User: How does a nanobody hold on to a site where acidic side chains sit beside small hydrophobic ones, across helices and loops? My target is a putative acetyltransferase from Sulfitobacter.

Target: MITISKADHAAQDIQDLAIAHASFCDGTSPSESCHRLPIECLRTPDLIVWAAYEGDVLLGIGALKTLSDGGGEIKSMHTTEQARGRGVAKAMLLHLIKEAESANMTVLSLETGTHPAFAPARALYTRFEFNECPPFGDYVVDPHSVFMTRKLSVLEIAE

Starting nanobody: QVQLVESGGGLVQAGGSLRLSCTASGRTDSILGMAWFRQAPGKEREFLATVIVRTGGTYYMDSVKGRFTISRDKGKNTVYLQMDSLKPEDTAVYYCTALVAEGGWKKYWGQGTQVTVSS

This is the structural model for those sequences.
């Protein structure tokens, strides 16, 4: 059974997966360096990191950032090799959507890659009603980036 | 400061094998992980594989899983990429990277080594 809970940033398995994620990322941009260890770059007041486990085995991480406009951003989605074919990315995405809704966010956005290797991720996001959008927040147009967004559920008002 | 030198590139026929090496020098005791990327002419640079120094854990891009193997020689600060069943589309410049703890972290890149796979 896959369980998802807030990540313990001190846990060694979480730190190792954050290193794997940082090693995976391309380029020499700010995402290539940070003044803290990779997991500590994810410790900010506006970002919650979630971890997916089966028993004691870490399967993946994903993060939800609160944006200043009341929306959310999905960040740092990464899974282990042990997680392949087990629906961990889907489970994490569903969890982050539910967390964003519980936080009364009206929109949820993300950045992903244009490279064919990211096509499964783009397909997953499309199945969950994300659509391409212009860059958001501090992002700029980048030929290697695809930006996607979806609206979140609003509370119905009944009389 | 970390310096990375790749070697082992060259010309090989389709179906053949090559082993790339990348040796790190300088402040190597702070290396957290090492990885391989490649870039074919006119294409985006793409991630291939990484190994985590603490655990030896490995991660691979789907396109090379089963054909490429990353491994590390702890005693020589060297990472290898064993490439089997090579295809013409594997033709590229192959780059080694190291993720280094320096107050936070920084990624270092090698110069690259050319691999050419002929049909």
């Amino acid at each position: 059974m896959i369980t998802i809970s807030k990540a313990d940033h001190a846990a060694q398995d979480i730190q190792d997966l954050a290193i794997a994620h940082a090693s995976f990322c391309d380029g020499t941009s700010p995402s290539e360096s940070c003044h803290r260890l990779p997991i500590e770059c994810l410790r900010t007041p506006d970002l919650i990191v979630w971890a997916a486990y089966e028993g004691d085995v870490l399967l993946g991480i994903g993060a939800l950032k609160t944006l200043s406009d009341g929306g959310g951003e999905i960040k740092s989605m990464h899974t282990t090799e042990q997680a392949r074919g087990r629906g961990v990315a889907k489970a994490m995405l569903l969890h982050l959507i539910k967390e964003a809704e519980s936080a009364n966010m009206t929109v949820l956005s993300l950045e992903t890659g244009t490279h064919p290797a990211f096509a499964p991720a783009r397909a997953l996001y499309t199945r969950f009603e994300f659509n391409e959008c212009p860059p958001f927040g501090d992002y700029v147009v980048d030929p290697h980036s695809v930006f996607m967004t979806r609206k979140l559920s609003v509370l119905e008002i009944a009389e | 400061q970390v310096q990375l030198v790749e070697s082992g590139g060259g010309l090989v026929q389709a179906g053949g094998s090559l082993r790339l090496s990348c040796t790190a020098s300088g402040r190597t005791d702070s290396i957290l992980g090492m990885a391989w990327f490649r870039q074919a002419p006119g294409k985006e640079r793409e991630f291939l594989a990484t190994v985590i120094v603490r655990t030896g854990g490995t991660y691979y891009m789907d396109s090379v899983k089963g054909r490429f193997t990353i491994s590390r020689d702890k005693g020589k600060n060297t990472v290898y990429l064993q490439m089997d069943s090579l295809k013409p589309e594997d033709t590229a410049v192959y780059y080694c990277t190291a993720l280094v703890a320096e107050g936070g972290w920084k990624k270092y890149w090698g110069q690259g080594t050319q691999v050419t796979v002929s049909s």

Expert: It has to cover nonpolar surface while leaving charged groups with water or a partner. The structures and binding effects here are predictions, not measurements, and may be mistaken. Numbering runs sequentially along each chain, without an antibody scheme.

User: For the first trial, would ordering p.Gly57Arg give me a better binder?

Expert: Yes, a far better one is predicted. Gly57 in CDR2 has no steady contact, whereas arginine packs against target Asp16 and forms a salt bridge. Binder Arg54 gives up its bridge to that aspartate, suggesting that position 57 is better placed to supply the charge. The mutation is kept.

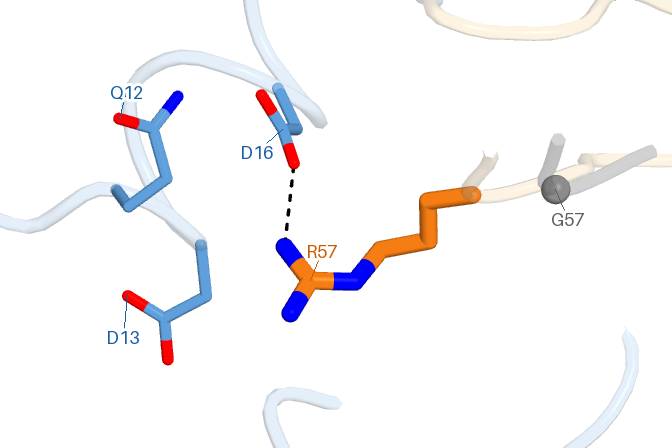
The p.Gly57Arg site with target Gln12, Asp13 and Asp16, showing the old residue in gray, the new in orange and the target in blue. Throughout, dashed lines are the polar contacts of just the one model drawn; the text counts only contacts that most of the models share.

User: Should p.Arg57Lys be avoided?

Expert: Yes, predicted binding drops. Lysine only grazes target Asp16, and the salt bridge returns to binder Arg54. Charge alone seems insufficient without arginine's reach and broad guanidinium group. Arg57 stays.

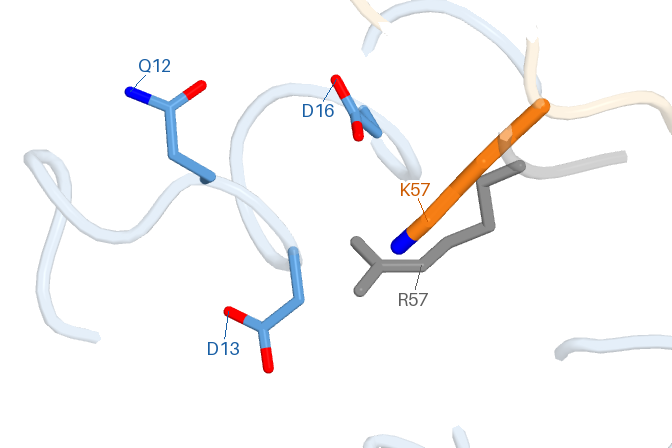
The p.Arg57Lys site with target Gln12, Asp13 and Asp16.

User: What would you anticipate from p.Tyr59Gln with p.Leu99Asp?

Expert: A large predicted decline. Tyr59 in CDR2 covers target Leu17 and Ala20, and Leu99 in CDR3 meets target Ile19. The variant cannot be placed reliably, so its contacts are unknown. Polar replacements plausibly suit this hydrophobic patch poorly, but neither can be blamed alone.

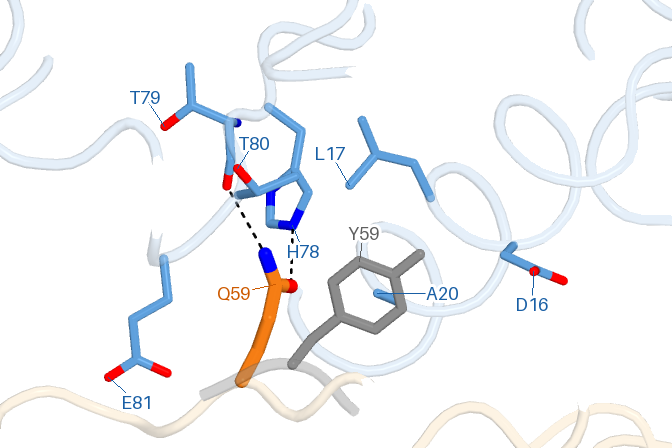
The p.Tyr59Gln site with target Asp16, Leu17, Ala20 and Thr80.

User: Does p.Leu32Phe bind more tightly or more loosely than the best design so far?

Expert: Neither; it is predicted to bind about as well. Leu32 in CDR1 touches target Ile19, Leu37 and Pro38. Phenylalanine retains the first two, and its extra bulk brings no evident benefit. Leucine stays.

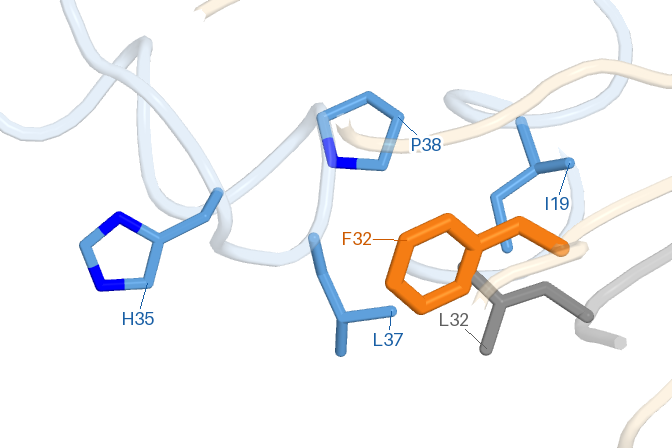
The p.Leu32Phe site with target Ile19, His35, Leu37 and Pro38.

User: Would p.Thr58Tyr give me a better binder?

Expert: No, a far worse one is predicted. Thr58 in CDR2 only brushes target Glu81, and tyrosine finds no steady partner. Binder Thr50 and Thr55 lose contacts with the target helix, so the ring may disturb CDR2, but its own contacts do not explain the drop.

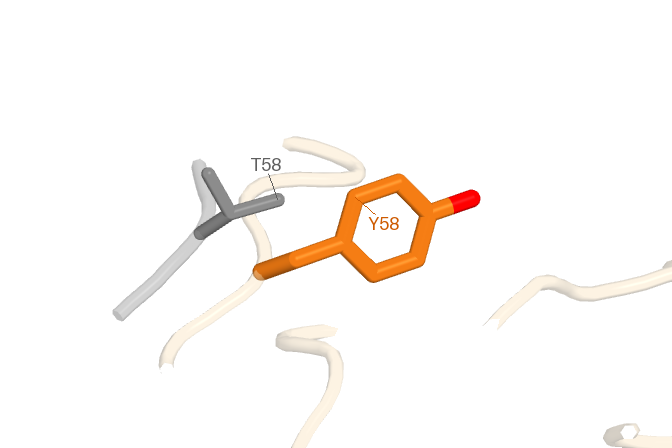
The p.Thr58Tyr site, with no target residue near enough to draw.

User: Should I avoid p.Trp105Tyr?

Expert: No, it boosts predicted binding. Tyrosine at this CDR3 position preserves tryptophan's packing against target Ala22 and Pro38 and adds Cys41. The smaller ring may fit better among them. Tyr105 is carried forward.

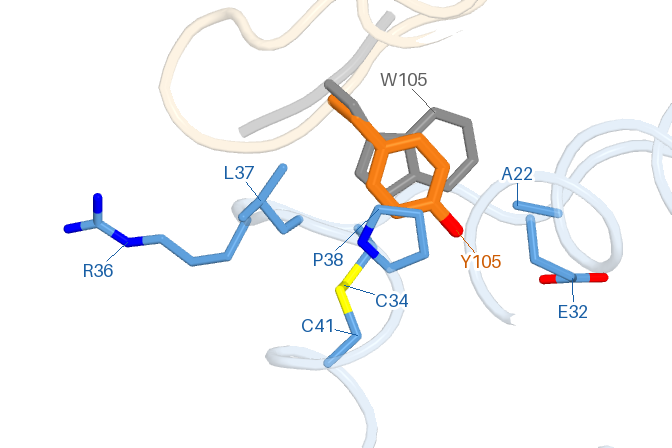
The p.Trp105Tyr site with target Ala22, Pro38 and Cys41.

User: What do you expect from a trial of p.Leu32Gly?

Expert: A large decline in predicted binding. Glycine removes the side chain covering target Ile19, Leu37 and Pro38, and no dependable binding arrangement emerges. Lost hydrophobic packing and a floppier CDR1 could both contribute.

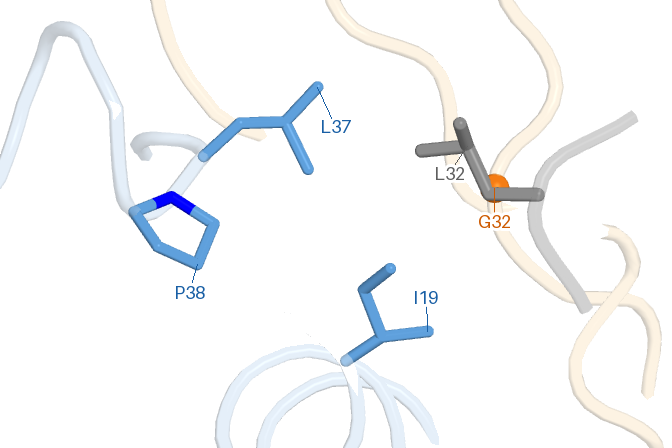
The p.Leu32Gly site with target Ile19, Leu37 and Pro38.

User: Is binding tighter or looser with p.Gly103Asp and p.Tyr105Trp together?

Expert: Looser, in the prediction. Gly103 in CDR3 skims target His35, while aspartate has no steady contact. Tryptophan picks up target Leu37 and Ile39 but loses Cys41. Undoing the earlier gain could account for the result, leaving aspartate's effect unresolved.

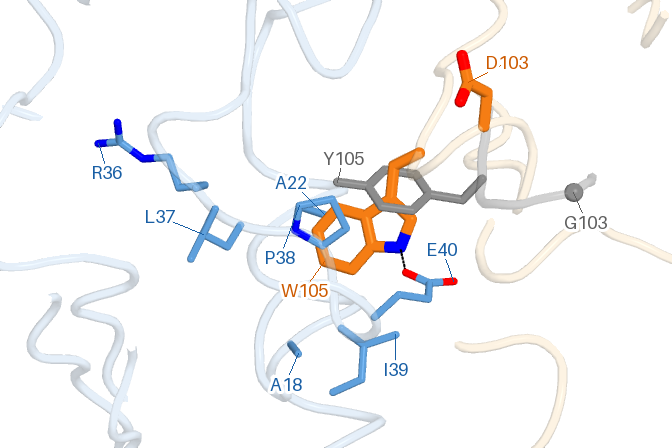
The p.Tyr105Trp and p.Gly103Asp sites with target Ala22, Leu37, Pro38 and Ile39.

User: Would ordering p.Ile52Asn improve on what I have?

Expert: No, it is a worse binder as modelled. Ile52 in CDR2 rests against target Asp16 and Ile19. Asparagine hydrogen-bonds to that aspartate but leaves the isoleucine, and the bond apparently fails to repay the lost packing.

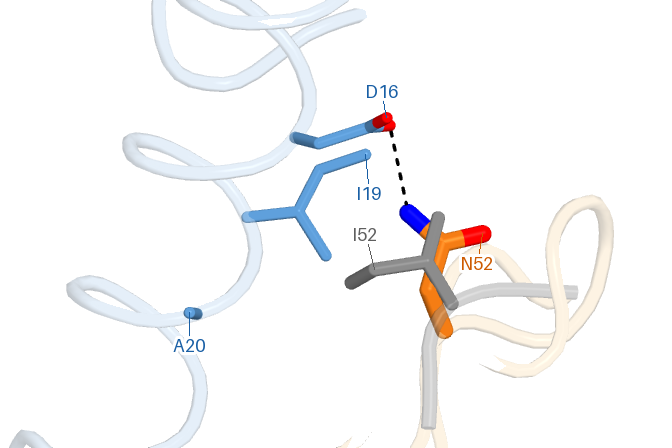
The p.Ile52Asn site with target Asp16, Ile19 and Ala20.

User: Should p.Thr50Glu be avoided?

Expert: Yes, predicted binding falls sharply. Thr50 in CDR2 sits against target Ala20, and the variant has no trustworthy placement. Glutamate probably crowds this spot and buries a charge without a partner.

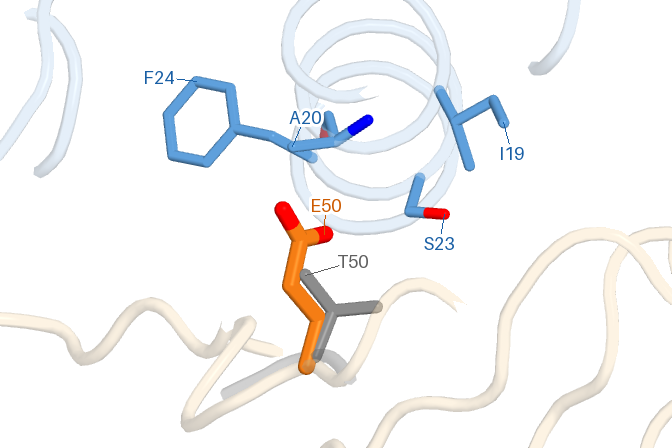
The p.Thr50Glu variant overlaid on the earlier design's pose, with target Ile19, Ala20, Ser23 and Phe24.

User: What would you anticipate from p.Tyr59Asp with p.Leu99Val?

Expert: A predicted decline. Binder position 59 trades packing against target Asp16, Leu17 and Ala20 for a negative charge near target Glu81. Valine keeps target Ala22 but exchanges Ile19 for Ser23. Repulsion and lost packing are both plausible, and this trial cannot separate the mutations.

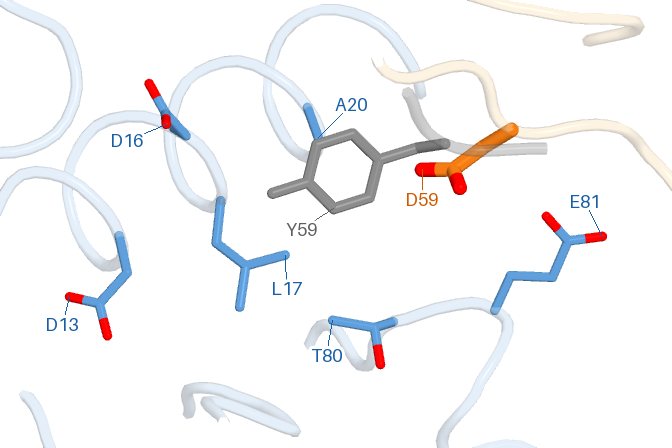
The p.Tyr59Asp site with target Asp16, Leu17, Ala20 and Glu81.

User: Does p.Ile52Leu bind more tightly or more loosely than the best design so far?

Expert: Far more loosely, by prediction. Leucine still touches target Asp16 and Ile19, so those contacts do not explain it. Elsewhere, binder Thr50, Tyr59 and Tyr105 lose target Ala20, Leu17 and Cys41 respectively, hinting that different branching shifts the wider fit.

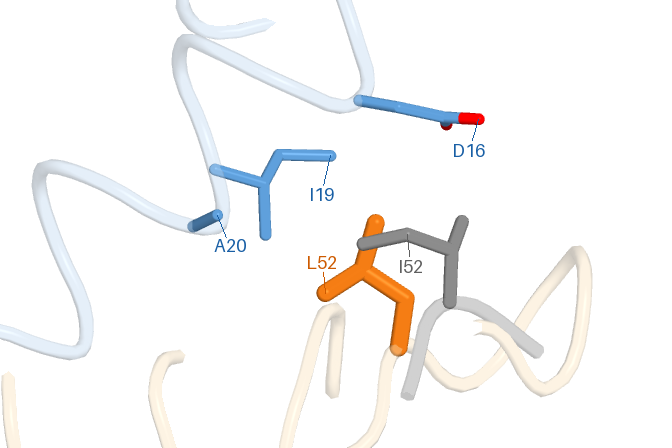
The p.Ile52Leu site with target Asp16, Ile19 and Ala20.

User: Would p.Thr50Ala with p.Leu99Phe give me a better binder?

Expert: No, a much worse one is expected. Alanine shortens the side chain facing target Ala20, while phenylalanine enlarges the one against target Ile19 and Ala22. The complex is too uncertain to read contacts from; a gap, crowding or both could be responsible.

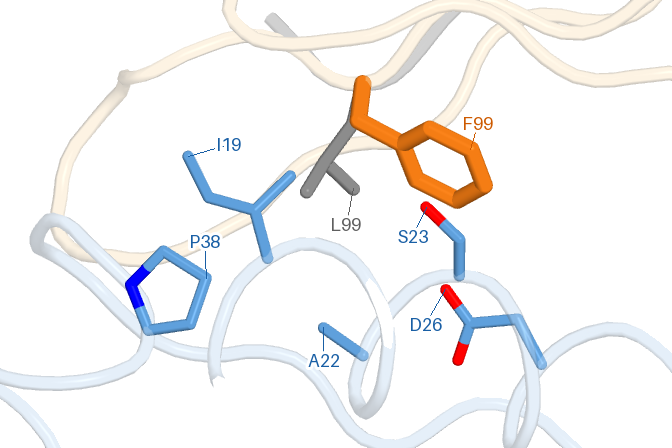
The p.Leu99Phe site, overlaid on the earlier design's pose, with target Ile19, Ala22 and Ser23.

User: Should I avoid p.Ile52Ala?

Expert: Yes, computed binding drops. Alanine keeps contact with target Asp16 but no longer reaches Ile19. Taken with asparagine and leucine, this suggests that isoleucine's size and shape both matter.

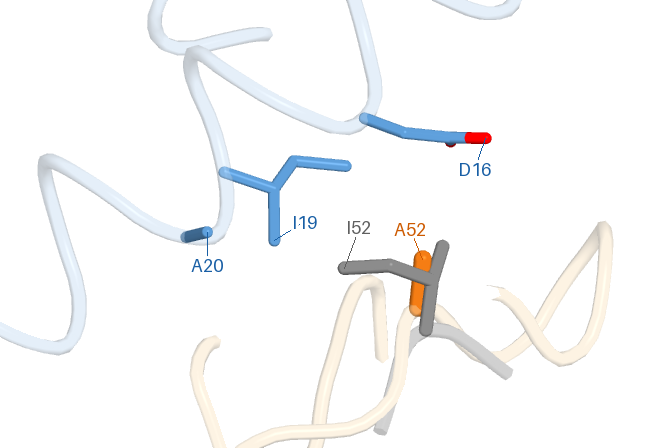
The p.Ile52Ala site with target Asp16, Ile19 and Ala20.

User: What do you expect from p.Arg54Lys with p.Gly103Tyr?

Expert: A predicted improvement. In CDR2, Arg54 hydrogen-bonds to target Gln12 and Gln15; lysine keeps only the Gln12 bond and also packs there. In CDR3, tyrosine replaces a glancing contact with target His35 by packing against Glu32. Either mutation could supply the gain, and both are kept.

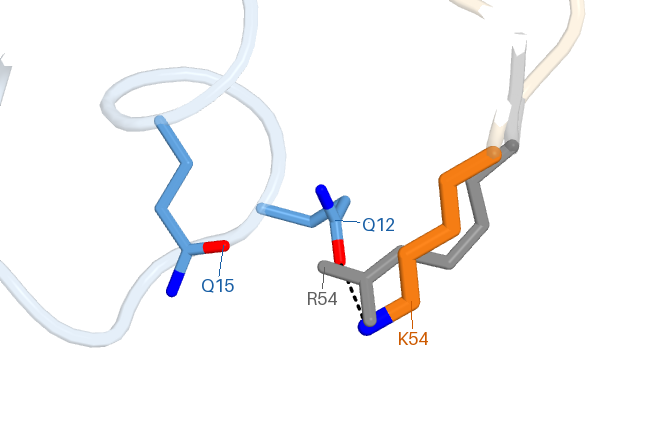
The p.Arg54Lys site with target Gln12 and Gln15.

User: Is binding tighter or looser with p.Tyr105Val?

Expert: Looser, as modelled. In the best design so far, Tyr105 lies against target Ala22, Thr28, Ser29, Pro38 and Cys41, and its backbone hydrogen-bonds to that serine. Valine retains only the proline contact, probably being too short to span this surface.

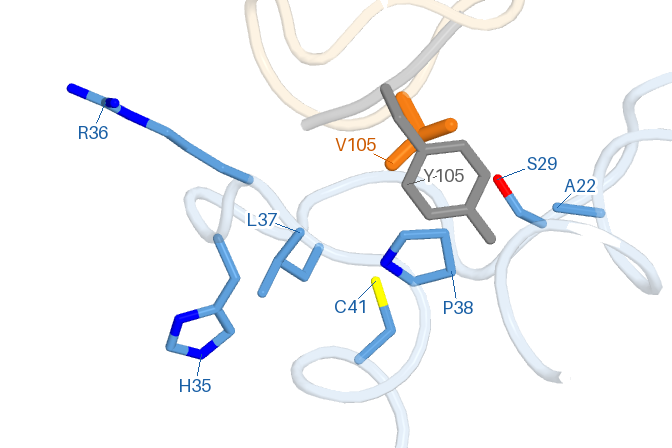
The p.Tyr105Val site with target Ala22, Ser29, Pro38 and Cys41.

User: Would ordering p.Arg57Ile give me a better binder?

Expert: No, a worse one is predicted. Binder Arg57 leans on target Asp13 and forms a salt bridge with Asp16, which isoleucine hardly reaches. As with lysine, losing that bridge is the likely cost.

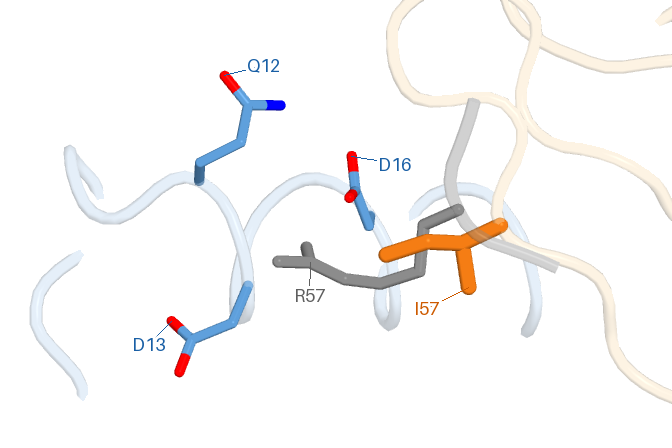
The p.Arg57Ile site with target Gln12, Asp13 and Asp16.

User: Which design is best overall?

Expert: The one carrying p.Arg54Lys, p.Gly57Arg, p.Gly103Tyr and p.Trp105Tyr. It is predicted to bind far better than the start, with a confidently modelled interface.

Final nanobody: QVQLVESGGGLVQAGGSLRLSCTASGRTDSILGMAWFRQAPGKEREFLATVIVKTGRTYYMDSVKGRFTISRDKGKNTVYLQMDSLKPEDTAVYYCTALVAEYGYKKYWGQGTQVTVSS

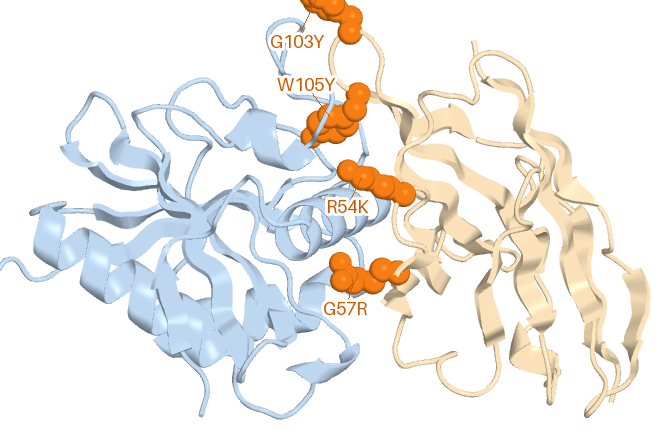
The final complex, with the target in pale blue, the binder in pale orange and side chains that differ from the start as orange spheres.

User: What does this target want from a binder?

Expert: The predictions favor arginine at binder position 57, paired with target Asp16, and tyrosine at 105, spanning target Ala22, Pro38 and Cys41. Around target Ile19, they favor isoleucine at 52 and a substantial hydrophobic side chain at 32, either leucine or phenylalanine.

Binder Thr50, Tyr59 and Leu99 cover the same target helix and look worth preserving, although the evidence for the last two comes only from paired mutations. Binder Lys54 and Tyr103 are likewise supported only together.

The predictions disfavor acidic residues facing that helix, shrinking positions 32, 52 or 105 to small side chains, and tyrosine at 58. Even conservative swaps, lysine at 57 or leucine at 52, weaken predicted binding.